An alanine, with just a methyl group for a side chain, lies among several binder residues at this site on an EF-hand domain-containing protein from a Lentisphaerota bacterium. The binder is a nanobody, numbered sequentially along its chain. Every structure and outcome here is a computational prediction, and none comes from an assay.

Target sequence: MTARNQANETRITALMPGKLADILRRAGARHASPEAIQADLDAGAPVNDDGTINLIEYAAWLVGRMADGD

Starting nanobody: QVQLVESGGGLVQAGGSLRLSCAVSGRISSSDRMGWFRQAPGKEREFVATIRWGNGFTLYADSVKGRFTISRDTAKNMVFLQMNSLKIEDTALYYCAVGQGGNAFLSILLGINDYWGQGTQVTVSS

Folding the sequences together gives this model.
């Protein structure tokens, strides 16, 4: 899985956990990992029926968690 | 404080191109995220594209990937959206926005940004 010029082929509404981790790391969450994302899914983060993740819905879940869990 | 002014909107035929500009006044830090959003009549405002000011990292909504390109000119304090292969469904009021702070990436993705422009209309006709 190469990160070369993937923006044109990436669907942010249906990301595999590995790809989501890559995006988060490039966005500045350098310790993001598929394992950390799976822990979030286990904790109730939204997931598509096919196991992919919608980045926008996941981001909303993260923000909601920070407001509630703090 | 930051002010944003969009320009470049207009009427264009499907398949055509437009380039939007966003002039930024005020201080922008390297960790800030610039973004474009759009809102068609009767629909919710939606994320289009974002760019991180410092390193140029970009991300696009699925509906525009491969057709739209966000860019920035740090010397001129400007952000651009090059829109190619325009479709009728791209018709909307387009907004520039800035997300700041530790959660800037999440804020820009979700449209809960500190600063917004007034918008520029793009109308795509058949």
């Amino acid at each position: 899985m190469t990160a070369r010029n993937q923006a044109n082929e990436t669907r942010i509404t249906a990301l595999m956990p590995g790809k989501l981790a890559d995006i988060l790391r490039r966005a500045g969450a350098r310790h993001a990992s598929p394992e950390a994302i799976q822990a979030d899914l286990d904790a109730g983060a939204p997931v598509n029926d096919d196991g992919t993740i919608n980045l926008i819905e996941y981001a909303a879940w993260l923000v909601g968690r920070m407001a509630d869990g703090d | 404080q930051v002010q944003l002014v969009e320009s470049g909107g207009g009427l264009v035929q499907a398949g055509g191109s437009l380039r939007l500009s966003c002039a930024v006044s005020g201080r922008i830090s390297s960790s800030d995220r610039m973004g474009w959003f759009r809102q068609a009549p009767g629909k919710e405002r939606e994320f289009v594209a974002t760019i991180r000011w410092g390193n140029g990292f970009t991300l696009y909504a699925d509906s525009v990937k491969g057709r739209f390109t966000i860019s920035r000119d740090t010397a001129k304090n400007m952000v651009f959206l090059q829109m190619n292969s325009l479709k009728i469904e791209d018709t909307a009021l387009y907004y520039c926005a800035v997300g700041q702070g530790g959660n800037a990436f999440l804020s820009i993705l979700l449209g809960i940004n500190d600063y917004w422009g007034q918008g520029t209309q793009v109308t795509v006709s058949s």

That alanine is the target's A27, part of a largely nonpolar helical surface next to a loop containing I12. The starting nanobody is the current lead until a variant outperforms it.

## Variant 1: a charge in CDR2

The binder's L59 packs against the target's I12 and I23. What happens with L to E at position 59?

Prediction: The variant underperforms badly in silico, and no reliable binding pose emerges. Burying a carboxylate against isoleucines probably costs it water without offering a polar partner.

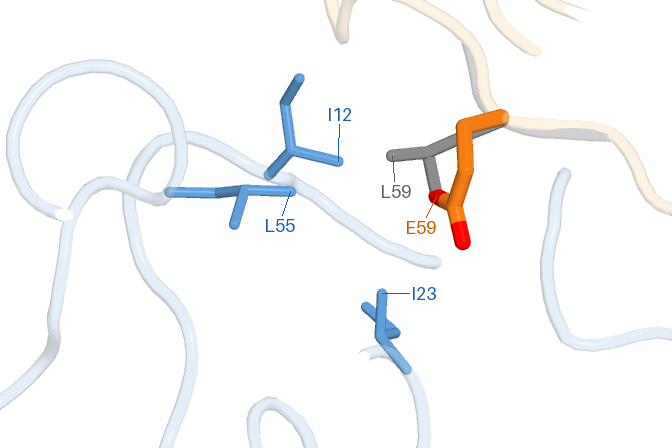
L to E at position 59, overlaid on the earlier pose near target I12, I23 and L55, with the old side chain gray, the new one orange and target residues blue. These views use one predicted model apiece and draw its polar contacts as dashes; the description keeps to bonds found in a majority of the models.

## Variant 2: a ring in CDR3

The binder's L110 rests on the target's A59, A60 and V63. How does L to F at position 110 fare?

Prediction: The calculation strongly disfavors it and cannot place the binder with confidence. Phenylalanine is nonpolar too, so the likely issue is shape, with a rigid ring fitting this helix face less well than leucine.

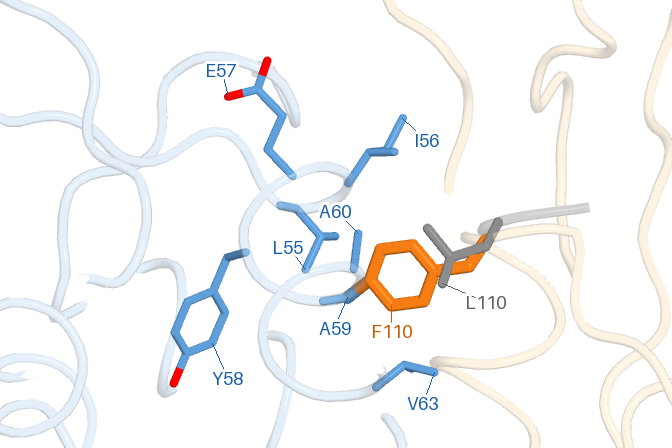
L to F at position 110, with target L55 through A60 and V63.

## Variant 3: bulk in CDR2

The binder's N55 only grazes the target's R26. What follows from N to W at position 55?

Prediction: This substitution is heavily disfavored, leaving the pose uncertain. So light a contact does not explain the loss, though tryptophan may be too large for this part of the loop.

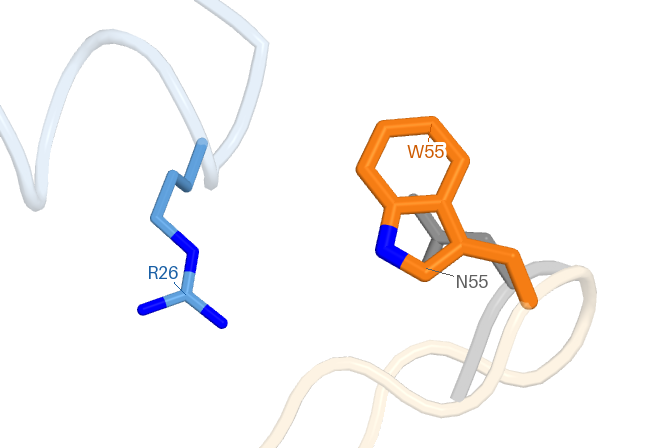
N to W at position 55, overlaid on the earlier pose beside target R26.

## Variant 4: proline in CDR3

Return to the binder's L110, against the target's A59, A60 and V63. What about L to P at position 110?

Prediction: It falls far behind the current lead in silico, with no dependable pose. Proline shortens the side chain and constrains the backbone. Together with the phenylalanine result, this suggests a need for leucine's particular shape.

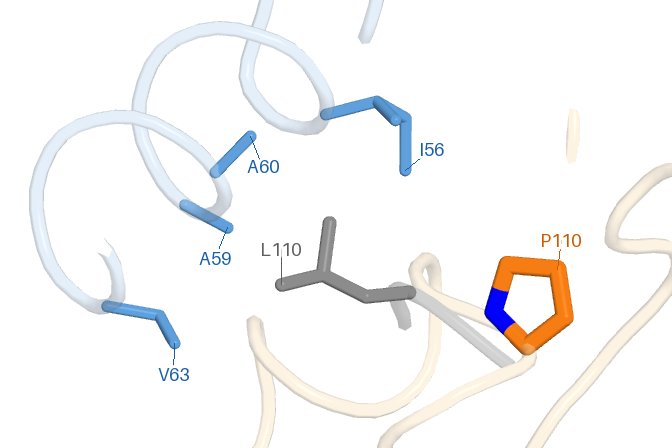
L to P at position 110, overlaid on the earlier pose near target I56, A59, A60 and V63.

## Variant 5: glycine in CDR3

The binder's I112 makes only faint contact with the target's V63. Does I to G at position 112 matter?

Prediction: The variant underperforms in silico, and its placement becomes unreliable. The contact alone seems too small to account for this. Isoleucine may help hold CDR3 in shape, whereas glycine adds flexibility.

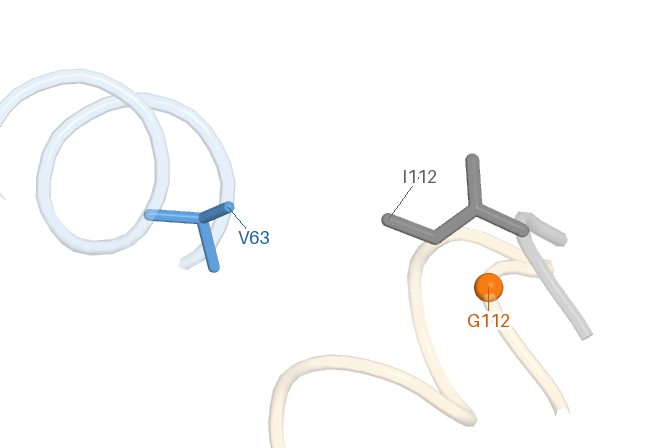
I to G at position 112, with target V63.

## Variant 6: threonine in CDR2

The current lead still sets L59 against the target's I12 and I23. How does the uncharged substitution L to T at position 59 compare?

Prediction: It is strongly disfavored by the calculation, which settles on no trustworthy pose. Since both glutamate and threonine lose, the isoleucines probably need a nonpolar partner long enough to reach them.

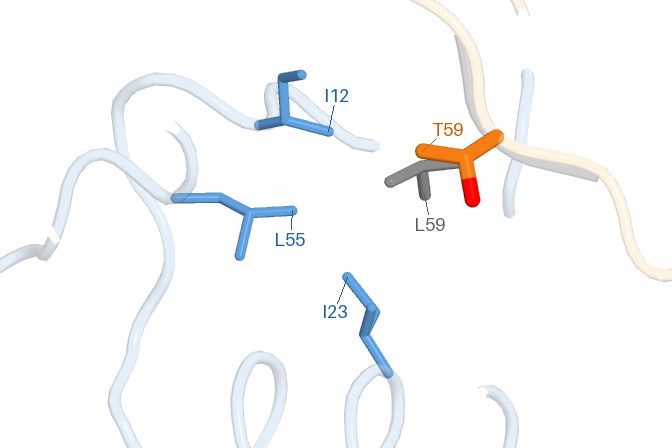
L to T at position 59, overlaid on the earlier pose near target I12, I23 and L55.

## Variant 7: an amide in CDR2

The binder's F57 lies against the target's R26 and A27. What does F to Q at position 57 do?

Prediction: The variant underperforms by a wide margin in silico, and the docking is uncertain. Glutamine can form hydrogen bonds, but it probably cannot replace a flat ring lying over arginine and alanine.

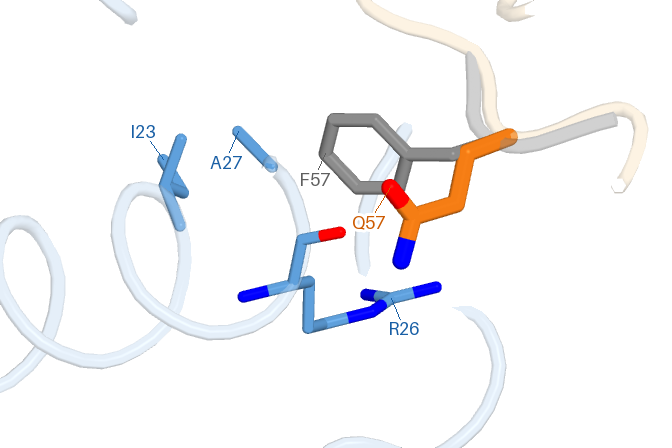
F to Q at position 57, overlaid on the earlier pose near target I23, R26 and A27.

## Variant 8: a hydroxyl in CDR3

The binder's F105 packs against the target's L24 and A27. F to Y at position 105 adds just a hydroxyl, so how much changes?

Prediction: The calculation disfavors it sharply and yields no convincing pose. The ring may sit so snugly in nonpolar surroundings that a hydroxyl finds neither room nor a partner.

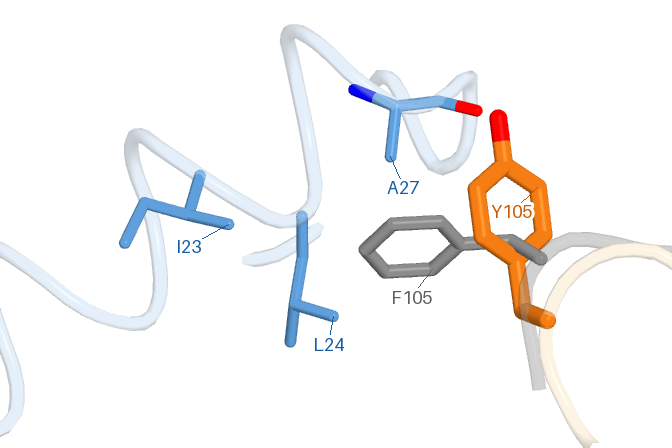
F to Y at position 105, overlaid on the earlier pose near target I23, L24 and A27.

## Variant 9: leucine in CDR2

Consider again the binder's F57, on the target's R26 and A27. How does F to L at position 57 fare?

Prediction: Here the loss in silico is large, and the binder has no well-defined placement. With leucine and glutamine both disfavored, the ring's broad face seems to matter beyond simple hydrophobicity.

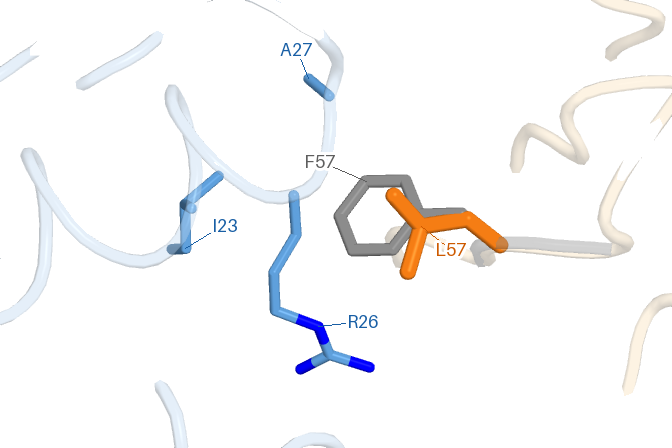
F to L at position 57, overlaid on the earlier pose near target I23, R26 and A27.

## Variant 10: an aromatic for a CDR3 serine

The binder's S107 has no consistent contact with the target. What comes of S to F at position 107?

Prediction: The variant outperforms the current lead in silico and replaces it. F107 packs against the target's V63 and M66, while the binder's N55 gains a hydrogen bond to the backbone of target R26. The ring probably helps by covering nonpolar surface that serine could not reach.

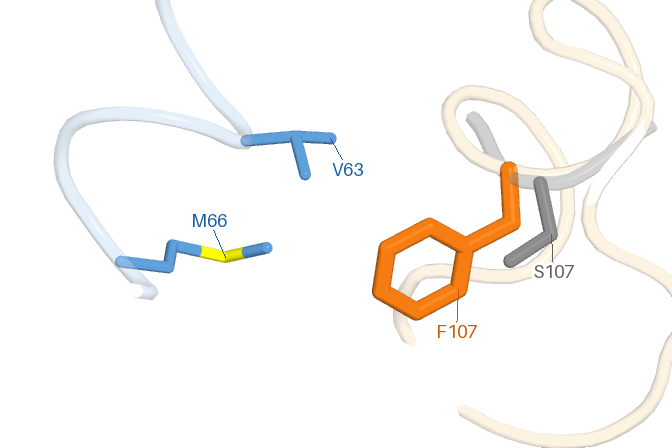
S to F at position 107, with target V63 and M66.

## Variant 11: serine in CDR3

Next to the newly adopted F107, the binder's L106 touches the target's A59, L62 and V63. What is the effect of L to S at position 106?

Prediction: The calculation weighs heavily against it, and confidence in the pose disappears. A short, polar serine likely leaves a gap against this hydrophobic stretch of helix.

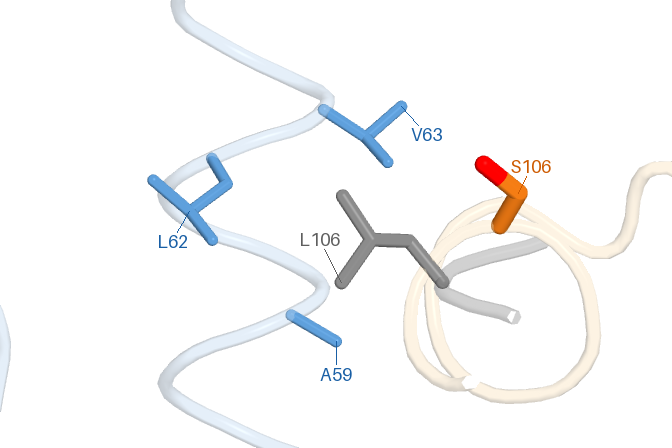
L to S at position 106, overlaid on the earlier pose near target A59, L62 and V63.

## Variant 12: a ring in CDR1

The binder's R33 hydrogen-bonds to the backbone of the target's A27. How does R to F at position 33 turn out?

Prediction: It is strongly favored by the calculation and becomes the current lead. The hydrogen bond is gone, but F33 packs against target A27, as the binder's R52 now does too. A nonpolar cover may suit this alanine better than a charged group that is costly to strip of water.

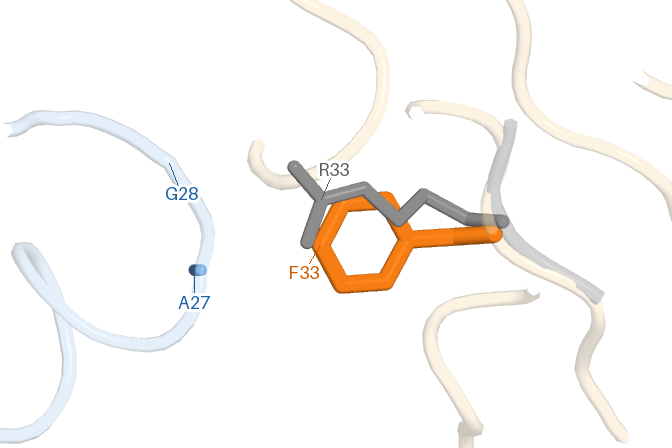
R to F at position 33, with target A27 and G28.

## Variant 13: a CDR3 glycine

The current lead now carries F33 and F107, and its G99 makes no lasting target contact. Does G to S at position 99 make a difference?

Prediction: This variant outperforms in silico, so S99 is carried forward. Serine makes no lasting contact either, leaving the gain unexplained by the interface. It may restrict the flexibility of CDR3.

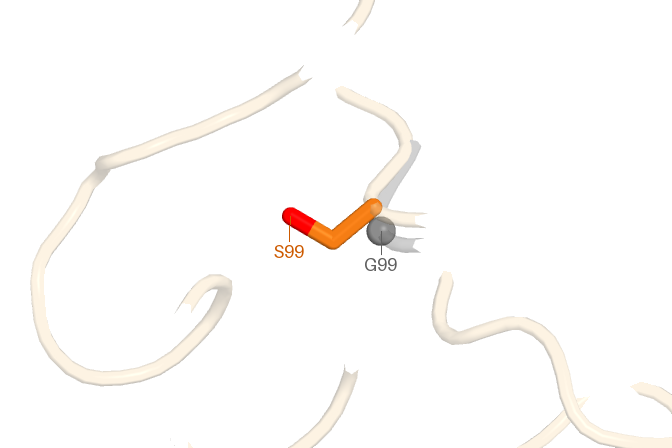
G to S at position 99, with no target residue near enough to draw.

## Variant 14: charge reversal in CDR2

The binder's R52 leans on the target's A27. What happens with R to D at position 52?

Prediction: The calculation rates the two about equally, and the current lead stays. D52 only brushes the target's R26 and A27. Neither the arginine's packing nor its charge appears essential.

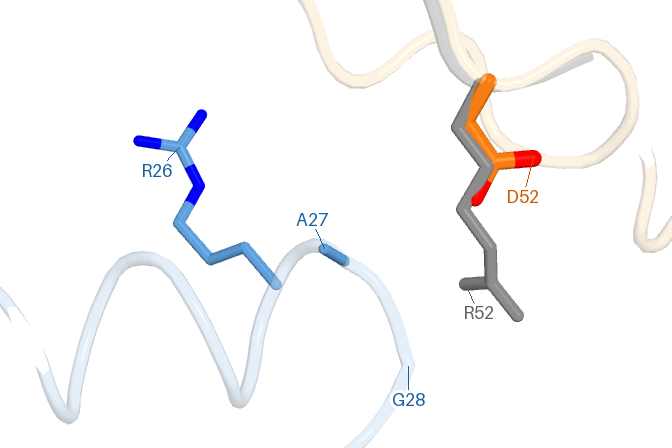
R to D at position 52, with target R26, A27 and G28.

## Variant 15: serine in CDR2

The binder's R52 thus remains against the target's A27. What about R to S at position 52?

Prediction: The variant is roughly level in silico and is not adopted. S52 has no persistent target contact, which supports the inference that this position contributes little.

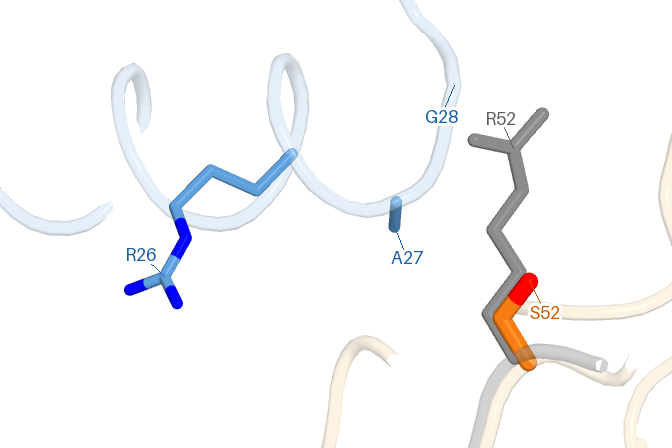
R to S at position 52, with target R26, A27 and G28.

## Variant 16: tyrosine in CDR3

The binder's L109 packs against the target's L55 and I56. How does L to Y at position 109 compare?

Prediction: It underperforms severely in silico. Y109 keeps target L55 but loses I56, and the binder's F105 trades its contact with target I23 for one with A29. The larger ring seems to disturb neighboring packing as well as its own.

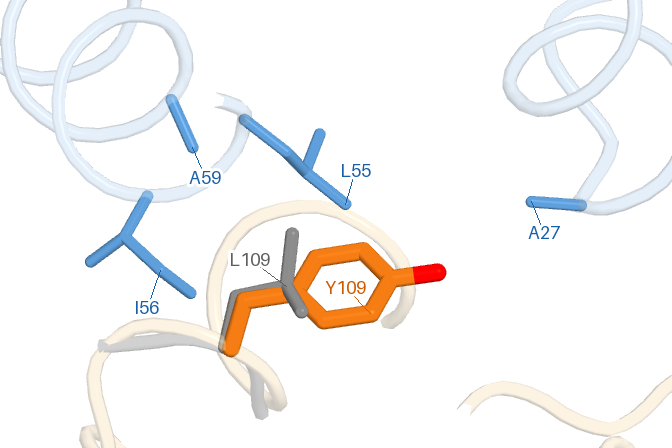
L to Y at position 109, with target A27, L55, I56 and A59.

## Variant 17: a CDR2 asparagine

In the current lead, N55 hydrogen-bonds to the backbone of the target's R26. What follows from N to T at position 55?

Prediction: The calculation shows no real preference, so N55 is retained. T55 loses steady contact, but the binder's R52 takes up a hydrogen bond to the same backbone, and its F105 gains contact with target L55. These shifts may compensate, and the position seems to accept a small side chain more readily than tryptophan.

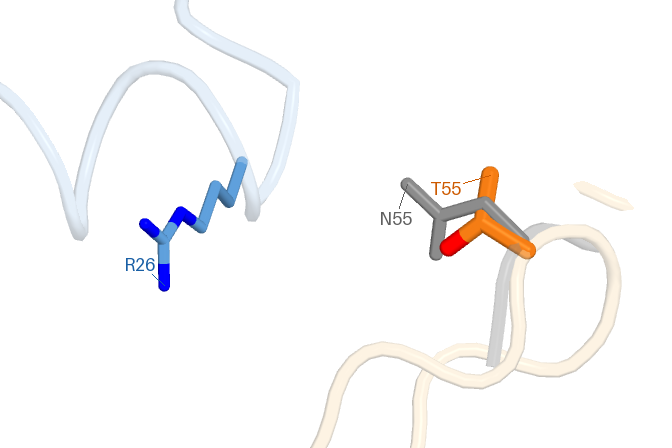
N to T at position 55, with target R26.

## Variant 18: valine in CDR3

The binder's F105 now covers the target's I23, L24 and A27. What does F to V at position 105 do?

Prediction: The variant is disfavored by the calculation. V105 reaches only target A27, and the binder's L59 loses target I12, although its R52 gains a hydrogen bond to the A27 backbone. Valine probably underfills a space that suits phenylalanine but not tyrosine's hydroxyl.

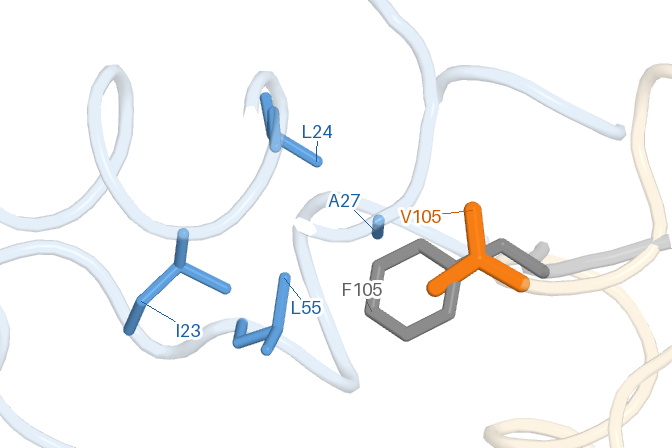
F to V at position 105, with target I23, L24, A27 and L55.

## What this target wants

The best design is variant 13, combining R to F at position 33, G to S at position 99 and S to F at position 107. It far outperforms the starting nanobody in silico, with a confidently predicted interface.

Final nanobody: QVQLVESGGGLVQAGGSLRLSCAVSGRISSSDFMGWFRQAPGKEREFVATIRWGNGFTLYADSVKGRFTISRDTAKNMVFLQMNSLKIEDTALYYCAVSQGGNAFLFILLGINDYWGQGTQVTVSS

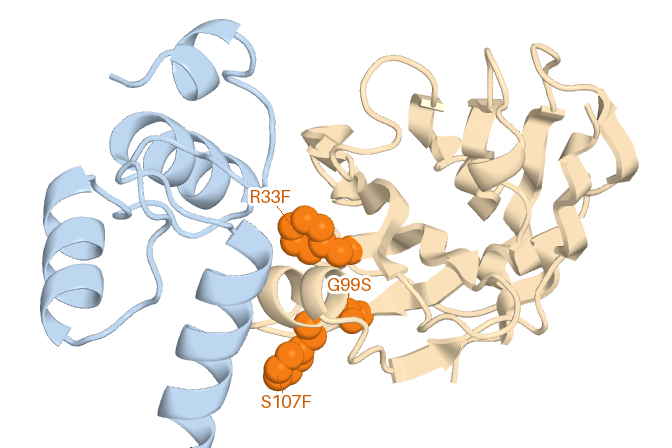
The final complex, with the target pale blue, the binder pale orange and side chains that differ from the start as orange spheres.

The predictions favor closely fitted nonpolar side chains. Around the target's I23 to A27, they prefer phenylalanine at binder positions 33, 57 and 105, with the binder's L59 bridging target I12 and I23. Along the target's helical stretch from L55 to M66, they favor leucine at binder positions 106, 109 and 110, plus phenylalanine at 107. The binder's S99 and I112 are preferred to glycine, perhaps for loop shape.

The binder's framework residues F47, D62 and K65 meet the target's T10 to T13 loop, where D62 supplies hydrogen bonds, and its N103 touches target M66, but none of these is varied here. Binder position 52 tolerates aspartate or serine, and 55 tolerates threonine but not tryptophan. The calculation argues against making the core contacts smaller or more polar, and against replacing the leucines at binder positions 109 and 110 with rings.